Researcher: What kind of surface does this antibody cover on its target, the Ada DNA repair metal-binding domain-containing protein from Hyphomicrobiales? The sequences below are the target, which may be one domain of the full protein, and the starting heavy-chain and light-chain variable domains.

Target sequence: MSKSPANLHRALDEAACWQAVQTRDKTADGQFWYGVRTTGVFCRPHCPSRPARRENVTFHATRAEAIEAGYRPCKRCKPDDERR

Starting antibody: VH: QVQLVQSGAEVKKPGASVKVSCETSGYIFDDSASSWVRQAPGHGLEWMGWIFPIDGETNYAQKLQGRVTMTTDTSTSTAYMELRSLRSDDTAVYYCARSKEESLNMAYWGQGTLVTVSS VL: DIQMTQSPSSVSASVGDRVTITCRASQGVRFFLAWFQHKPGKAPKLLIYAADTLESGVPSRFSGSGSGTDFTLTISSLQPEDFATYYCQQININSGTFGQGTRLEIK

Modelled complex:
């Protein structure tokens, strides 16, 4: 098994993240979250909310990073809900 | 097309309470926030807090914590702001505002409600 | 709490002038900032949100810029109807603090 650096988060591939958001790809759930600057929320990749424009979207590897960036959890997709 | 209509002006004595209503007409998304802002005579705008009707979540300005309650009645599309233990410096025009979507941006505004607190 | 400080407190300008109003946050607010116009006897009107996004129906002579702690509202060619007080507001999860306002007077 190839080694990975301990305690490092993988860098996000923003193009792949954006494609997952555009297609509402549920298989990406838990792999990243996205923030929407115009609404101030962060979402799951498959969130059913209205489409955001790419320039208003930021990608986050963890919910904590999104919260630290000032986003609040979306009430539609509930990205802060840990129950799975 | 979206209109916010507030209840009428009120005159209160110190120590009383006031409850201002704000009815929304026209289409608005169910995750839209309701916000309240006031302006005392000779002063700027002061944020009071917000409520999301979809789940009842609220956040109030720290100086008003304990004295303010924001509620909604989704069956009548009406938001309410109640301010208790009134003081003379609560004399202000009180505005409701709503976002177009799940945001805190105050896109739509009511006409304002003058609340006068005097002995 | 975040404090929002506007500059100048008032400005006197002529129709057609370019007017710039600034807003400074006491700590970083990223792009969570809005601008409002307020005329006596009327409700405030949202002009700009997310620092630089123009609200629907607002004339294109209004524009916003900045991020972090320093923000600017610009009116590229002042019109008579632009006489008003202008407020910035930071909007985040825990607060919605307004600046103290900038009164724009027409010479």
């Amino acid at each position: 098994m190839s080694k990975s650096p301990a305690n490092l988060h993988r860098a996000l591939d923003e193009a792949a993240c954006w494609q997952a958001v555009q297609t509402r790809d549920k298989t990406a759930d838990g792999q990243f979250w996205y923030g929407v600057r115009t609404t101030g929320v962060f979402c799951r990749p498959h969130c059913p909310s209205r489409p955001a424009r790419r320039e208003n979207v930021t990608f986050h590897a963890t919910r904590a990073e999104a919260i630290e960036a000032g986003y609040r959890p979306c009430k539609r997709c509930k990205p802060d809900d840990e129950r799975r | 097309q979206v209109q916010l209509v507030q209840s009428g002006a009120e005159v209160k004595k110190p120590g009383a309470s006031v409850k201002v209503s704000c009815e929304t007409s026209g289409y608005i998304f169910d995750d839209s926030a309701s916000s309240w802002v006031r302006q005392a005579p000779g002063h700027g705008l002061e944020w009071m807090g917000w409520i999301f009707p979809i789940d009842g979540e609220t956040n109030y300005a720290q100086k008003l914590q304990g004295r303010v309650t924001m509620t909604t009645d989704t069956s009548t599309s009406t938001a309410y702001m109640e301010l208790r233990s009134l003081r003379s410096d609560d004399t202000a025009v009180y505005y409701c505002a709503r976002s177009k979507e799940e945001s805190l941006n105050m896109a739509y505004w009511g006409q304002g409600t003058l609340v006068t607190v005097s002995s | 709490d975040i404090q929002m400080t506007q500059s100048p407190s008032s400005v006197s300008a002529s129709v057609g002038d370019r007017v710039t109003i600034t807003c400074r946050a006491s700590q970083g607010v990223r792009f969570f900032l809005a601008w409002f116009q307020h005329k006596p006897g009327k409700a405030p009107k949202l002009l700009i949100y997310a620092a630089d996004t123009l609200e629907s129906g607002v004339p294109s002579r209004f524009s916003g810029s900045g991020s972090g702690t320093d923000f600017t509202l610009t009116i590229s060619s002042l019109q008579p109807e632009d006489f008003a007080t202008y407020y910035c507001q930071q909007i985040n999860i825990n607060s919605g603090t307004f600046g103290q306002g900038t009164r724009l007077e027409i010479k």

Modeller: A strongly basic one. The heavy-chain faces target Arg50, Arg72, Lys75 and Arg76, with Thr38, Thr39, Val41 and Cys74 nearby. Heavy-chain Asp30, Asp31, Asp55, Glu57 and Glu101 all form salt bridges there, while Phe52 lies against Lys75. The light-chain covers Arg37, Thr38, Ala69, Gly70, Tyr71 and Arg72, largely through Phe31, Phe32 and Tyr49. Residues are numbered sequentially along each chain. The structures and the binding effects are all computed; they are plausible, but nothing here has been measured.

Researcher: Start with heavy-chain Asp31→Asn, in CDR-H1. What does removing that charge do?

Modeller: Predicted affinity is essentially unchanged, so the starting design stays the running best. Asp31 packs against target Arg76 and forms a salt bridge with it; Asn31 only grazes that residue. Light-chain Arg30 picks up a hydrogen bond to the backbone of Glu68. Neighbouring Asp30 still pairs with Arg76, which may be why the lost charge costs so little.

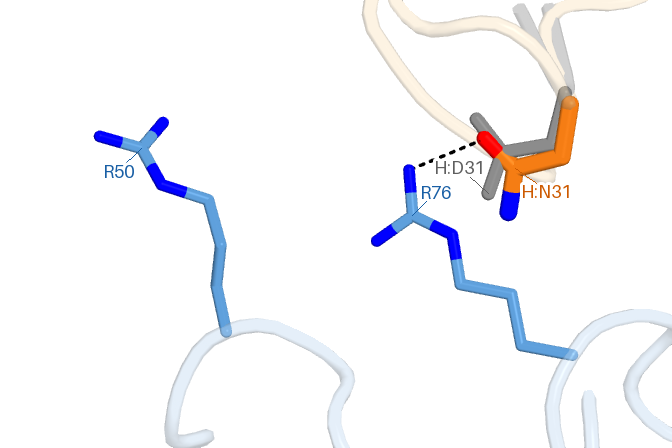
Heavy-chain Asp31→Asn beside target Arg50 and Arg76, with the old side chain in gray, the new one in orange and the target's residues in blue. The close-ups each come from a single predicted structure, whose polar contacts are dashed; the text goes by what most predictions agree on, which may be fewer bonds.

Researcher: Next is a double mutant in light-chain CDR-L3, Ile93→Gly with Asn94→Lys. How does it compare?

Modeller: It is a better predicted binder and becomes the running best. Ile93 packs on target Arg72, whereas Gly93 hardly meets it. Neither Asn94 nor Lys94 makes a steady contact, and heavy-chain Glu102 loses its backbone hydrogen bond to Arg72. The listed contacts therefore don't explain the gain, and the two edits can't be separated.

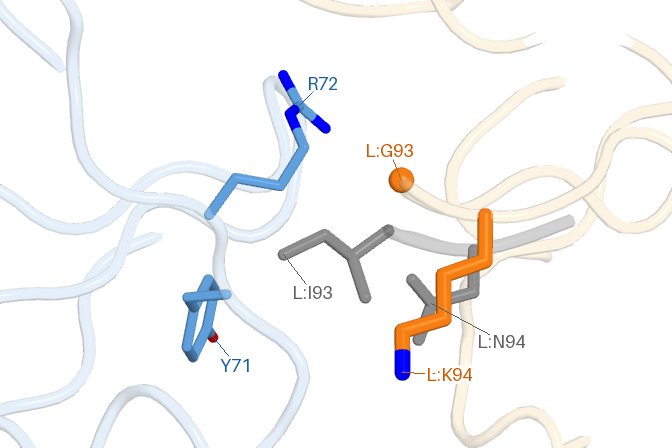
Light-chain Ile93→Gly and Asn94→Lys near target Tyr71 and Arg72.

Researcher: On that background, take heavy-chain Phe52→Leu and Glu57→Asp, both in CDR-H2. Each new residue resembles the old one. What follows?

Modeller: The predicted effect is negative, and the running best stands. Leu52 still packs on target Lys75, and Asp57 keeps the salt bridge to it. The losses are elsewhere on the heavy-chain: Asp30 drops its salt bridge with Arg76, Glu101 leaves Thr39 and Glu102 leaves Cys74, although Glu102 regains its backbone hydrogen bond to Arg72. Leucine's lack of an aromatic ring may matter, but the pair doesn't isolate it.

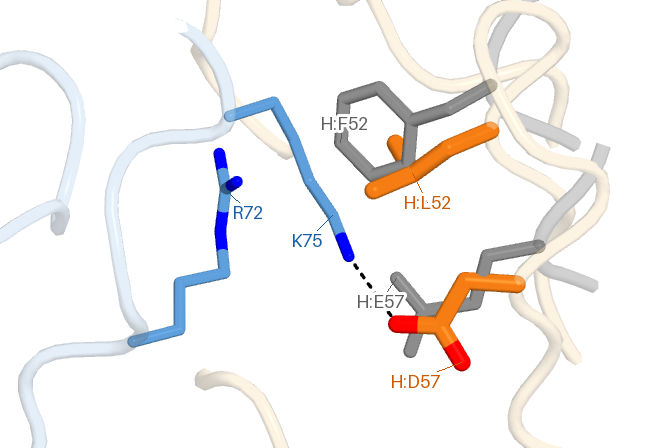
Heavy-chain Phe52→Leu and Glu57→Asp around target Arg72 and Lys75.

Researcher: Now one edit on each chain: heavy-chain Asn105→Ser in CDR-H3 and light-chain Phe32→Pro in CDR-L1.

Modeller: This mutant is predicted to weaken binding by a large margin, so it isn't carried forward. The Asn105 side chain hydrogen-bonds to the backbone of target Thr38; Ser105 has no steady contact. Phe32 packs on Gly70, while Pro32 makes only slight contact with Arg37, Thr38 and Gly40. Light-chain Arg30 also loses its hydrogen bond to the Ala69 backbone, and Ala50 gains packing on Thr38. Losing the aromatic ring at 32 is a likely part of the cost, though the serine may share it.

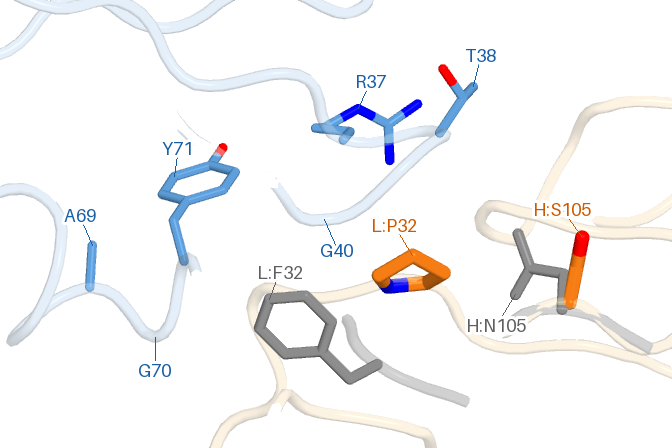
Light-chain Phe32→Pro and heavy-chain Asn105→Ser, with target Arg37, Thr38, Gly40, Ala69, Gly70 and Tyr71.

Researcher: What about heavy-chain Ser103→Tyr together with light-chain Phe32→Thr?

Modeller: Again there is a large predicted loss, and the running best is kept. In that design, Ser103 packs on target Thr39 and Phe32 on Gly70. The mutant's placement is too uncertain to read any new contacts. Tyrosine is much bulkier than serine and threonine has no ring, so either edit could plausibly contribute.

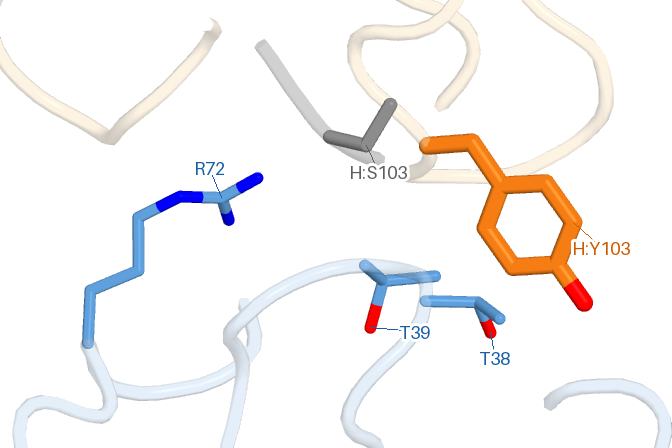
Heavy-chain Ser103→Tyr near target Thr38, Thr39 and Arg72.

Researcher: Consider a different residue at that CDR-H3 position, heavy-chain Ser103→Gln, paired with Asp30→Asn in CDR-H1.

Modeller: Predicted affinity decreases, and the mutant is set aside. Asp30 forms a salt bridge with target Arg76, but Asn30 has no steady contact. Gln103 still packs on Thr39, as Ser103 does, while neighbouring Glu101 loses its own packing there. The missing charge pair is one possible cost; the larger side chain at 103 is another.

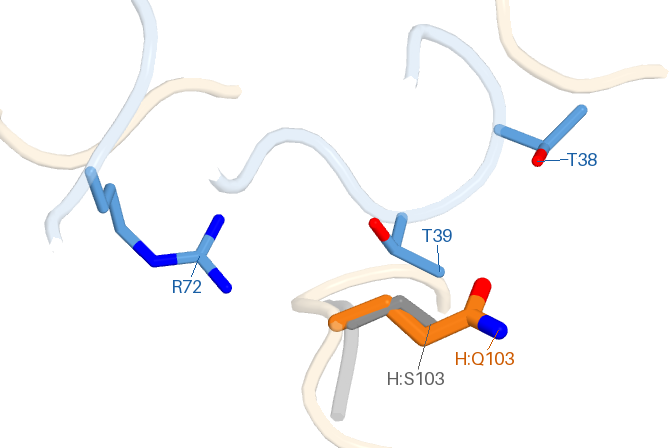
Heavy-chain Ser103→Gln close to target Thr38, Thr39 and Arg72.

Researcher: Back to the light-chain, with Arg30→Ser in CDR-L1 and Thr53→Tyr in CDR-L2. Where does that land?

Modeller: Level with the running best, which therefore stays in place. Arg30 packs on target Ala69 and hydrogen-bonds to the backbones of Glu68 and Ala69; Ser30 just brushes Ala69. Thr53 has only a faint contact with Thr38, but Tyr53 packs on Arg37, Thr38 and Asn56 and hydrogen-bonds to Asn56. The new contacts may offset the lost ones.

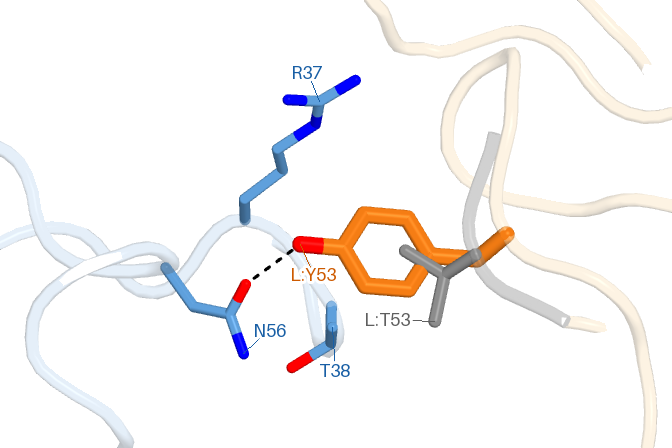
Light-chain Thr53→Tyr with target Arg37, Thr38 and Asn56.

Researcher: Return to heavy-chain position 31, this time with a single edit, Asp31→Tyr. An acid facing a basic surface gives way to an aromatic residue.

Modeller: This edit is predicted to strengthen binding, and the mutant becomes the running best. Asp31 has a salt bridge with target Arg76; Tyr31 instead packs on both Lys75 and Arg76. Asp30 loses its own salt bridge with Arg76, yet the prediction still improves. An aromatic ring can lie well against the long side chains of lysine and arginine, which probably outweighs the lost charge pairs.

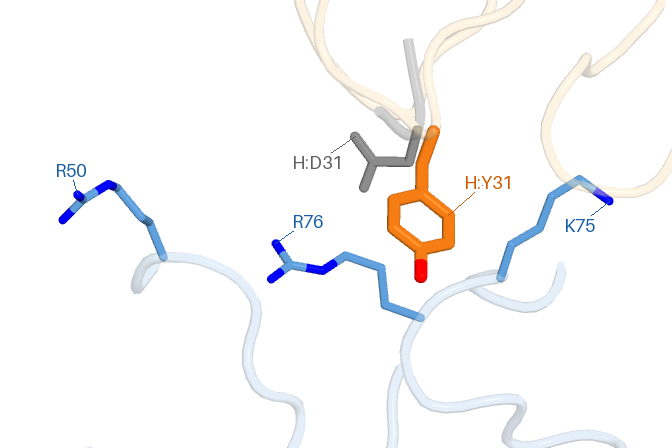
Heavy-chain Asp31→Tyr beside target Arg50, Lys75 and Arg76.

Researcher: Another single edit, light-chain Ala50→Asp in CDR-L2, puts an acid near target Arg37. What is the result?

Modeller: It is a far poorer predicted binder, and the running best doesn't change. The backbone hydrogen bond from position 50 to Arg37 survives, but no salt bridge to that arginine appears. Heavy-chain Asn105 loses its hydrogen bond to the Thr38 backbone, and light-chain Tyr49 loses its packing on Thr38. Aspartate is larger than alanine and charged, so it may disturb a close fit here.

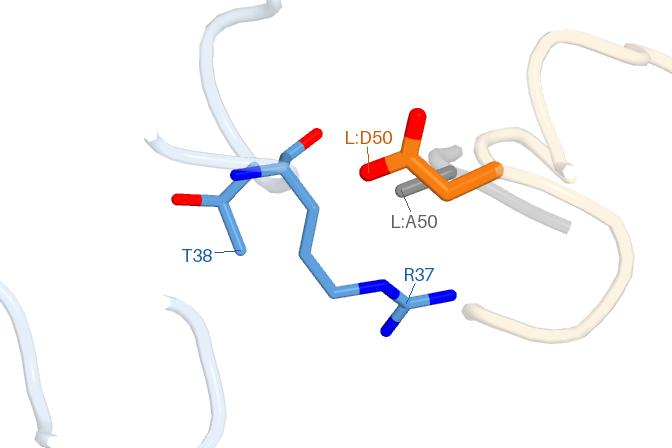
Light-chain Ala50→Asp next to target Arg37 and Thr38.

Researcher: Try tyrosine at two places: heavy-chain Glu57→Tyr and light-chain Phe32→Tyr. The second keeps the aromatic ring.

Modeller: The predicted effect is strongly negative, so neither edit is kept. Glu57 forms a salt bridge with target Lys75, and Phe32 packs on Gly70 and Tyr71. The mutant's pose can't be trusted, which leaves its own contacts unknown. Tyr57 does give up the negative charge facing Lys75, a plausible cost, but the added hydroxyl at light-chain 32 can't be ruled out.

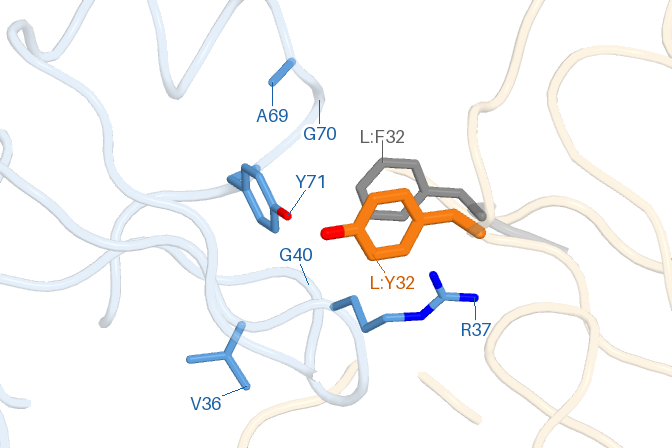
Light-chain Phe32→Tyr, laid onto the earlier design's pose, with target Val36, Arg37, Gly40, Ala69, Gly70 and Tyr71.

Researcher: And heavy-chain Tyr31→Arg with Asp55→Phe?

Modeller: A large predicted loss, leaving the running best as it was. Tyr31 packs on target Lys75 and Arg76, while Asp55 packs on Lys75 and forms a salt bridge with it. No reliable placement emerges for either replacement. Together the edits add a positive charge and remove a negative one opposite a basic patch, so unfavourable charge is the likely problem.

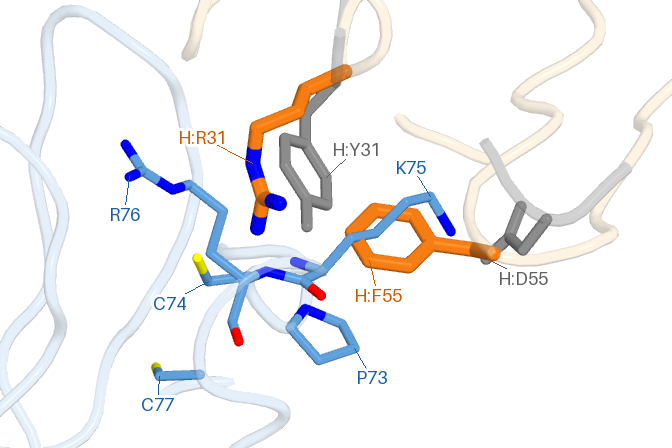
Heavy-chain Asp55→Phe and Tyr31→Arg, laid onto the earlier design's pose, near target Pro73, Cys74, Lys75, Arg76 and Cys77.

Researcher: Two neighbours in CDR-H3 come next, heavy-chain Glu101→Asp and Glu102→Gln. One keeps its charge and the other loses it.

Modeller: Predicted affinity increases, and this double mutant is the new running best. Asp101 packs on target Thr39 just as Glu101 does. Gln102 keeps the packing on Val41, Cys74 and Lys75 and the side-chain hydrogen bond to the Lys75 backbone, and its own backbone now hydrogen-bonds to Arg72. Glutamine is polar enough to hold that side-chain bond without a charge. The pair shares the credit.

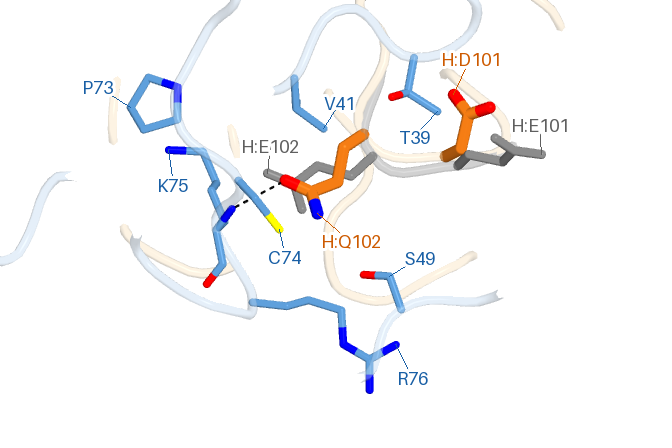
Heavy-chain Glu102→Gln and Glu101→Asp among target Thr39, Val41, Ser49, Pro73, Cys74, Lys75 and Arg76.

Researcher: How does that design take heavy-chain Ile54→Glu and Leu104→Trp?

Modeller: Badly: the mutant is predicted to weaken binding greatly, and it goes no further. Ile54 has a marginal contact with target Lys75, and Glu54 has none that lasts, so the new acid gains no salt bridge. Trp104 packs on Arg72 as Leu104 does, and Phe52 joins it there. Meanwhile Asp55 and Gln102 lose packing on Lys75, and Asp101 loses Thr39. Tryptophan's bulk may be displacing its neighbours.

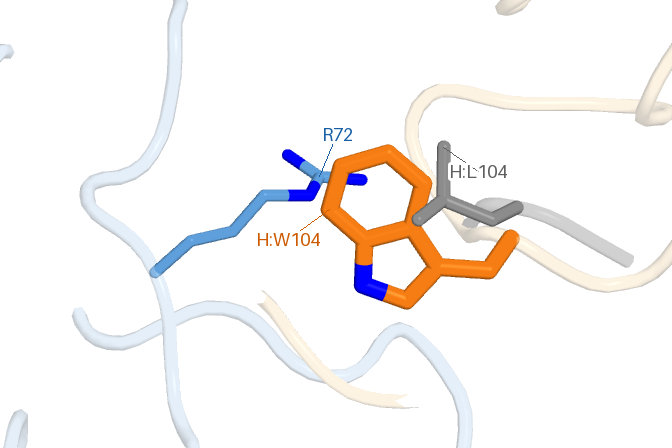
Heavy-chain Leu104→Trp against target Arg72.

Researcher: Then heavy-chain Gln102→Ile, with light-chain Ala50→Ser.

Modeller: This is a much poorer predicted binder, so Gln102 and Ala50 remain. Ile102 packs on target Thr39, Val41, Cys74 and Lys75 and keeps the backbone hydrogen bond to Arg72, but the side-chain bond to the Lys75 backbone is gone. Ser50 hydrogen-bonds to Arg37 through its backbone, and its side chain bonds to that residue's backbone. Phe52 gains packing on Arg72 and light-chain Phe32 on Tyr71, while Asp101 leaves Thr39. Isoleucine's side chain can't hydrogen-bond, which may count for more than its added packing.

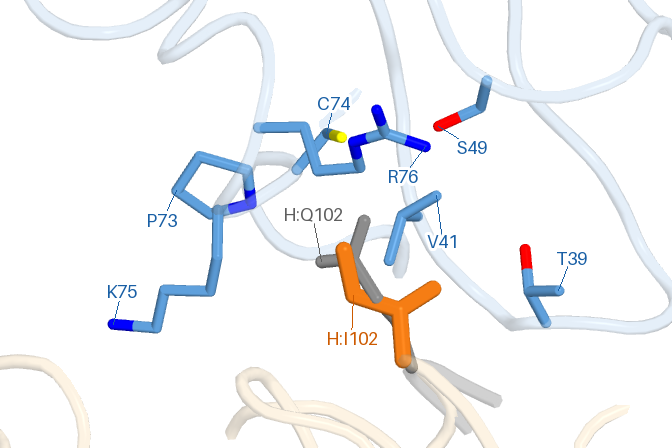
Heavy-chain Gln102→Ile with target Thr39, Val41, Ser49, Pro73, Cys74, Lys75 and Arg76.

Researcher: What happens with heavy-chain Phe52→Val and Ser103→Trp?

Modeller: Predicted affinity decreases sharply, and the running best holds. Val52 still packs on target Lys75. Trp103 trades Thr39 for packing on Gly40 and Arg72, plus a hydrogen bond to the Gly40 backbone. Around it, Gln102 loses its backbone bond to Arg72 and its packing on Lys75, and Leu104 shifts from Arg72 to Thr39. A side chain as large as tryptophan probably rearranges this loop, though the smaller Val52 may also hurt.

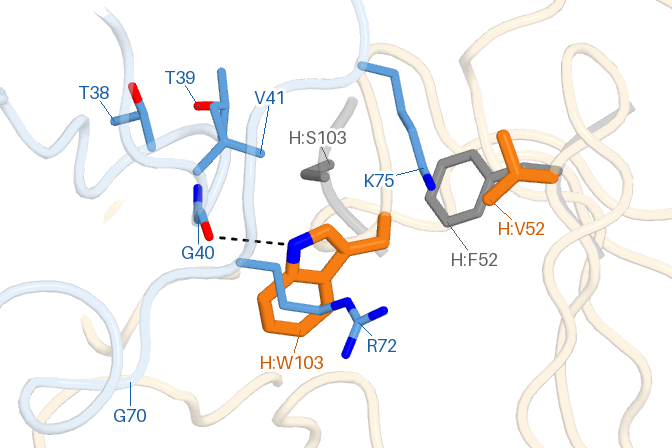
Heavy-chain Ser103→Trp and Phe52→Val around target Thr38, Thr39, Gly40, Val41, Gly70, Arg72 and Lys75.

Researcher: A smaller polar residue at the same place, heavy-chain Ser103→Asn, is combined with Phe29→Ile in CDR-H1. Does it fare differently?

Modeller: The result is still a predicted loss, though not as large a one, and the mutant is dropped. Asn103 packs on target Thr39 and adds a side-chain hydrogen bond to the Thr38 backbone, but Asp101 loses its packing on Thr39. Phe29 has a light contact with Arg76 that Ile29 lacks. The extra hydrogen bond evidently doesn't compensate, and the contacts don't show which edit costs more.

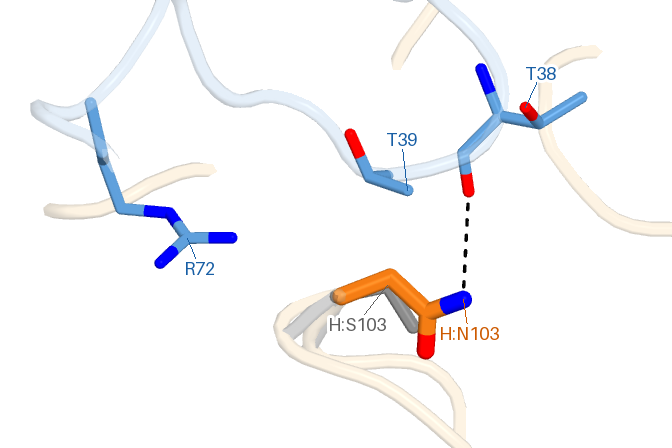
Heavy-chain Ser103→Asn beside target Thr38, Thr39 and Arg72.

Researcher: Take heavy-chain Tyr31→His with light-chain Phe32→Leu, a ring for a ring and a greasy residue for a greasy residue.

Modeller: It is a poorer predicted binder than the running best, which is retained. His31 packs on target Lys75 and Arg76, as Tyr31 does, and Phe29 gains packing on Arg76. Leu32, however, has only a weak contact with Gly70, where Phe32 packs. The missing ring at light-chain 32 is the likelier cause, but the histidine isn't cleared.

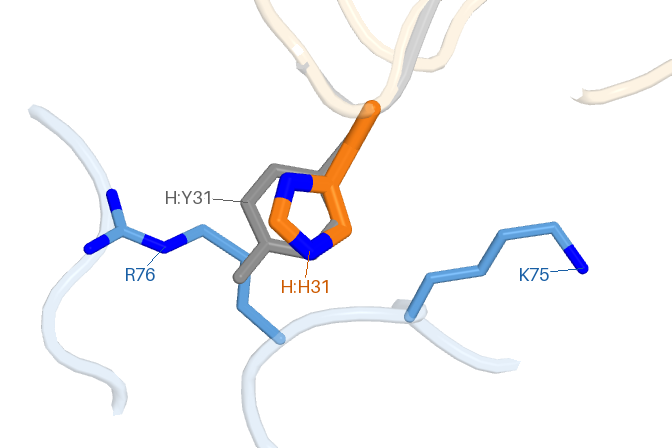
Heavy-chain Tyr31→His near target Lys75 and Arg76.

Researcher: Which design finishes as the overall best?

Modeller: The one carrying heavy-chain Asp31→Tyr, Glu101→Asp and Glu102→Gln with light-chain Ile93→Gly and Asn94→Lys. It is a far better predicted binder than the starting antibody.

Final antibody: VH: QVQLVQSGAEVKKPGASVKVSCETSGYIFDYSASSWVRQAPGHGLEWMGWIFPIDGETNYAQKLQGRVTMTTDTSTSTAYMELRSLRSDDTAVYYCARSKDQSLNMAYWGQGTLVTVSS VL: DIQMTQSPSSVSASVGDRVTITCRASQGVRFFLAWFQHKPGKAPKLLIYAADTLESGVPSRFSGSGSGTDFTLTISSLQPEDFATYYCQQINGKSGTFGQGTRLEIK

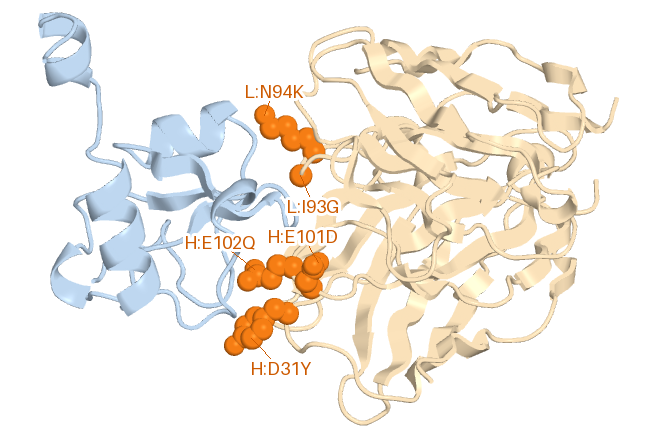
The whole final complex, with the target in pale blue, the binder in pale orange and the side chains that differ from the start as orange spheres.

Researcher: So what does this target want from a binder?

Modeller: The predictions favor acids and aromatics facing the basic patch, and compact residues where the chains fit closely. On the heavy-chain, Asp55 and Glu57 supply salt bridges to target Lys75, and Phe52 packs beside them; every mutant that alters one of these does worse, though always with a second edit. Position 31 suits tyrosine, whose gain comes from a single edit. Arginine there sits in a heavily losing pair.

In CDR-H3, Gln102 combines packing with hydrogen bonds, and Leu104 covers Arg72. Position 103 seems to want its small serine: tyrosine, glutamine, tryptophan and asparagine all appear in losing pairs, even when they make contacts of their own. Asn105 looks worth keeping for its bond to the Thr38 backbone, on thinner evidence.

On the light-chain, Phe32 is best left alone, since proline, threonine, tyrosine and leucine all occur in losing mutants. Ala50 should stay small and uncharged; aspartate is costly there by itself, and even serine falls in a losing pair. Gly93 and Lys94 are favored together for reasons the contacts don't reveal. Avoid adding positive charge against Lys75 and Arg76, adding bulk at heavy-chain 103, or assuming that any new acid will find a basic partner.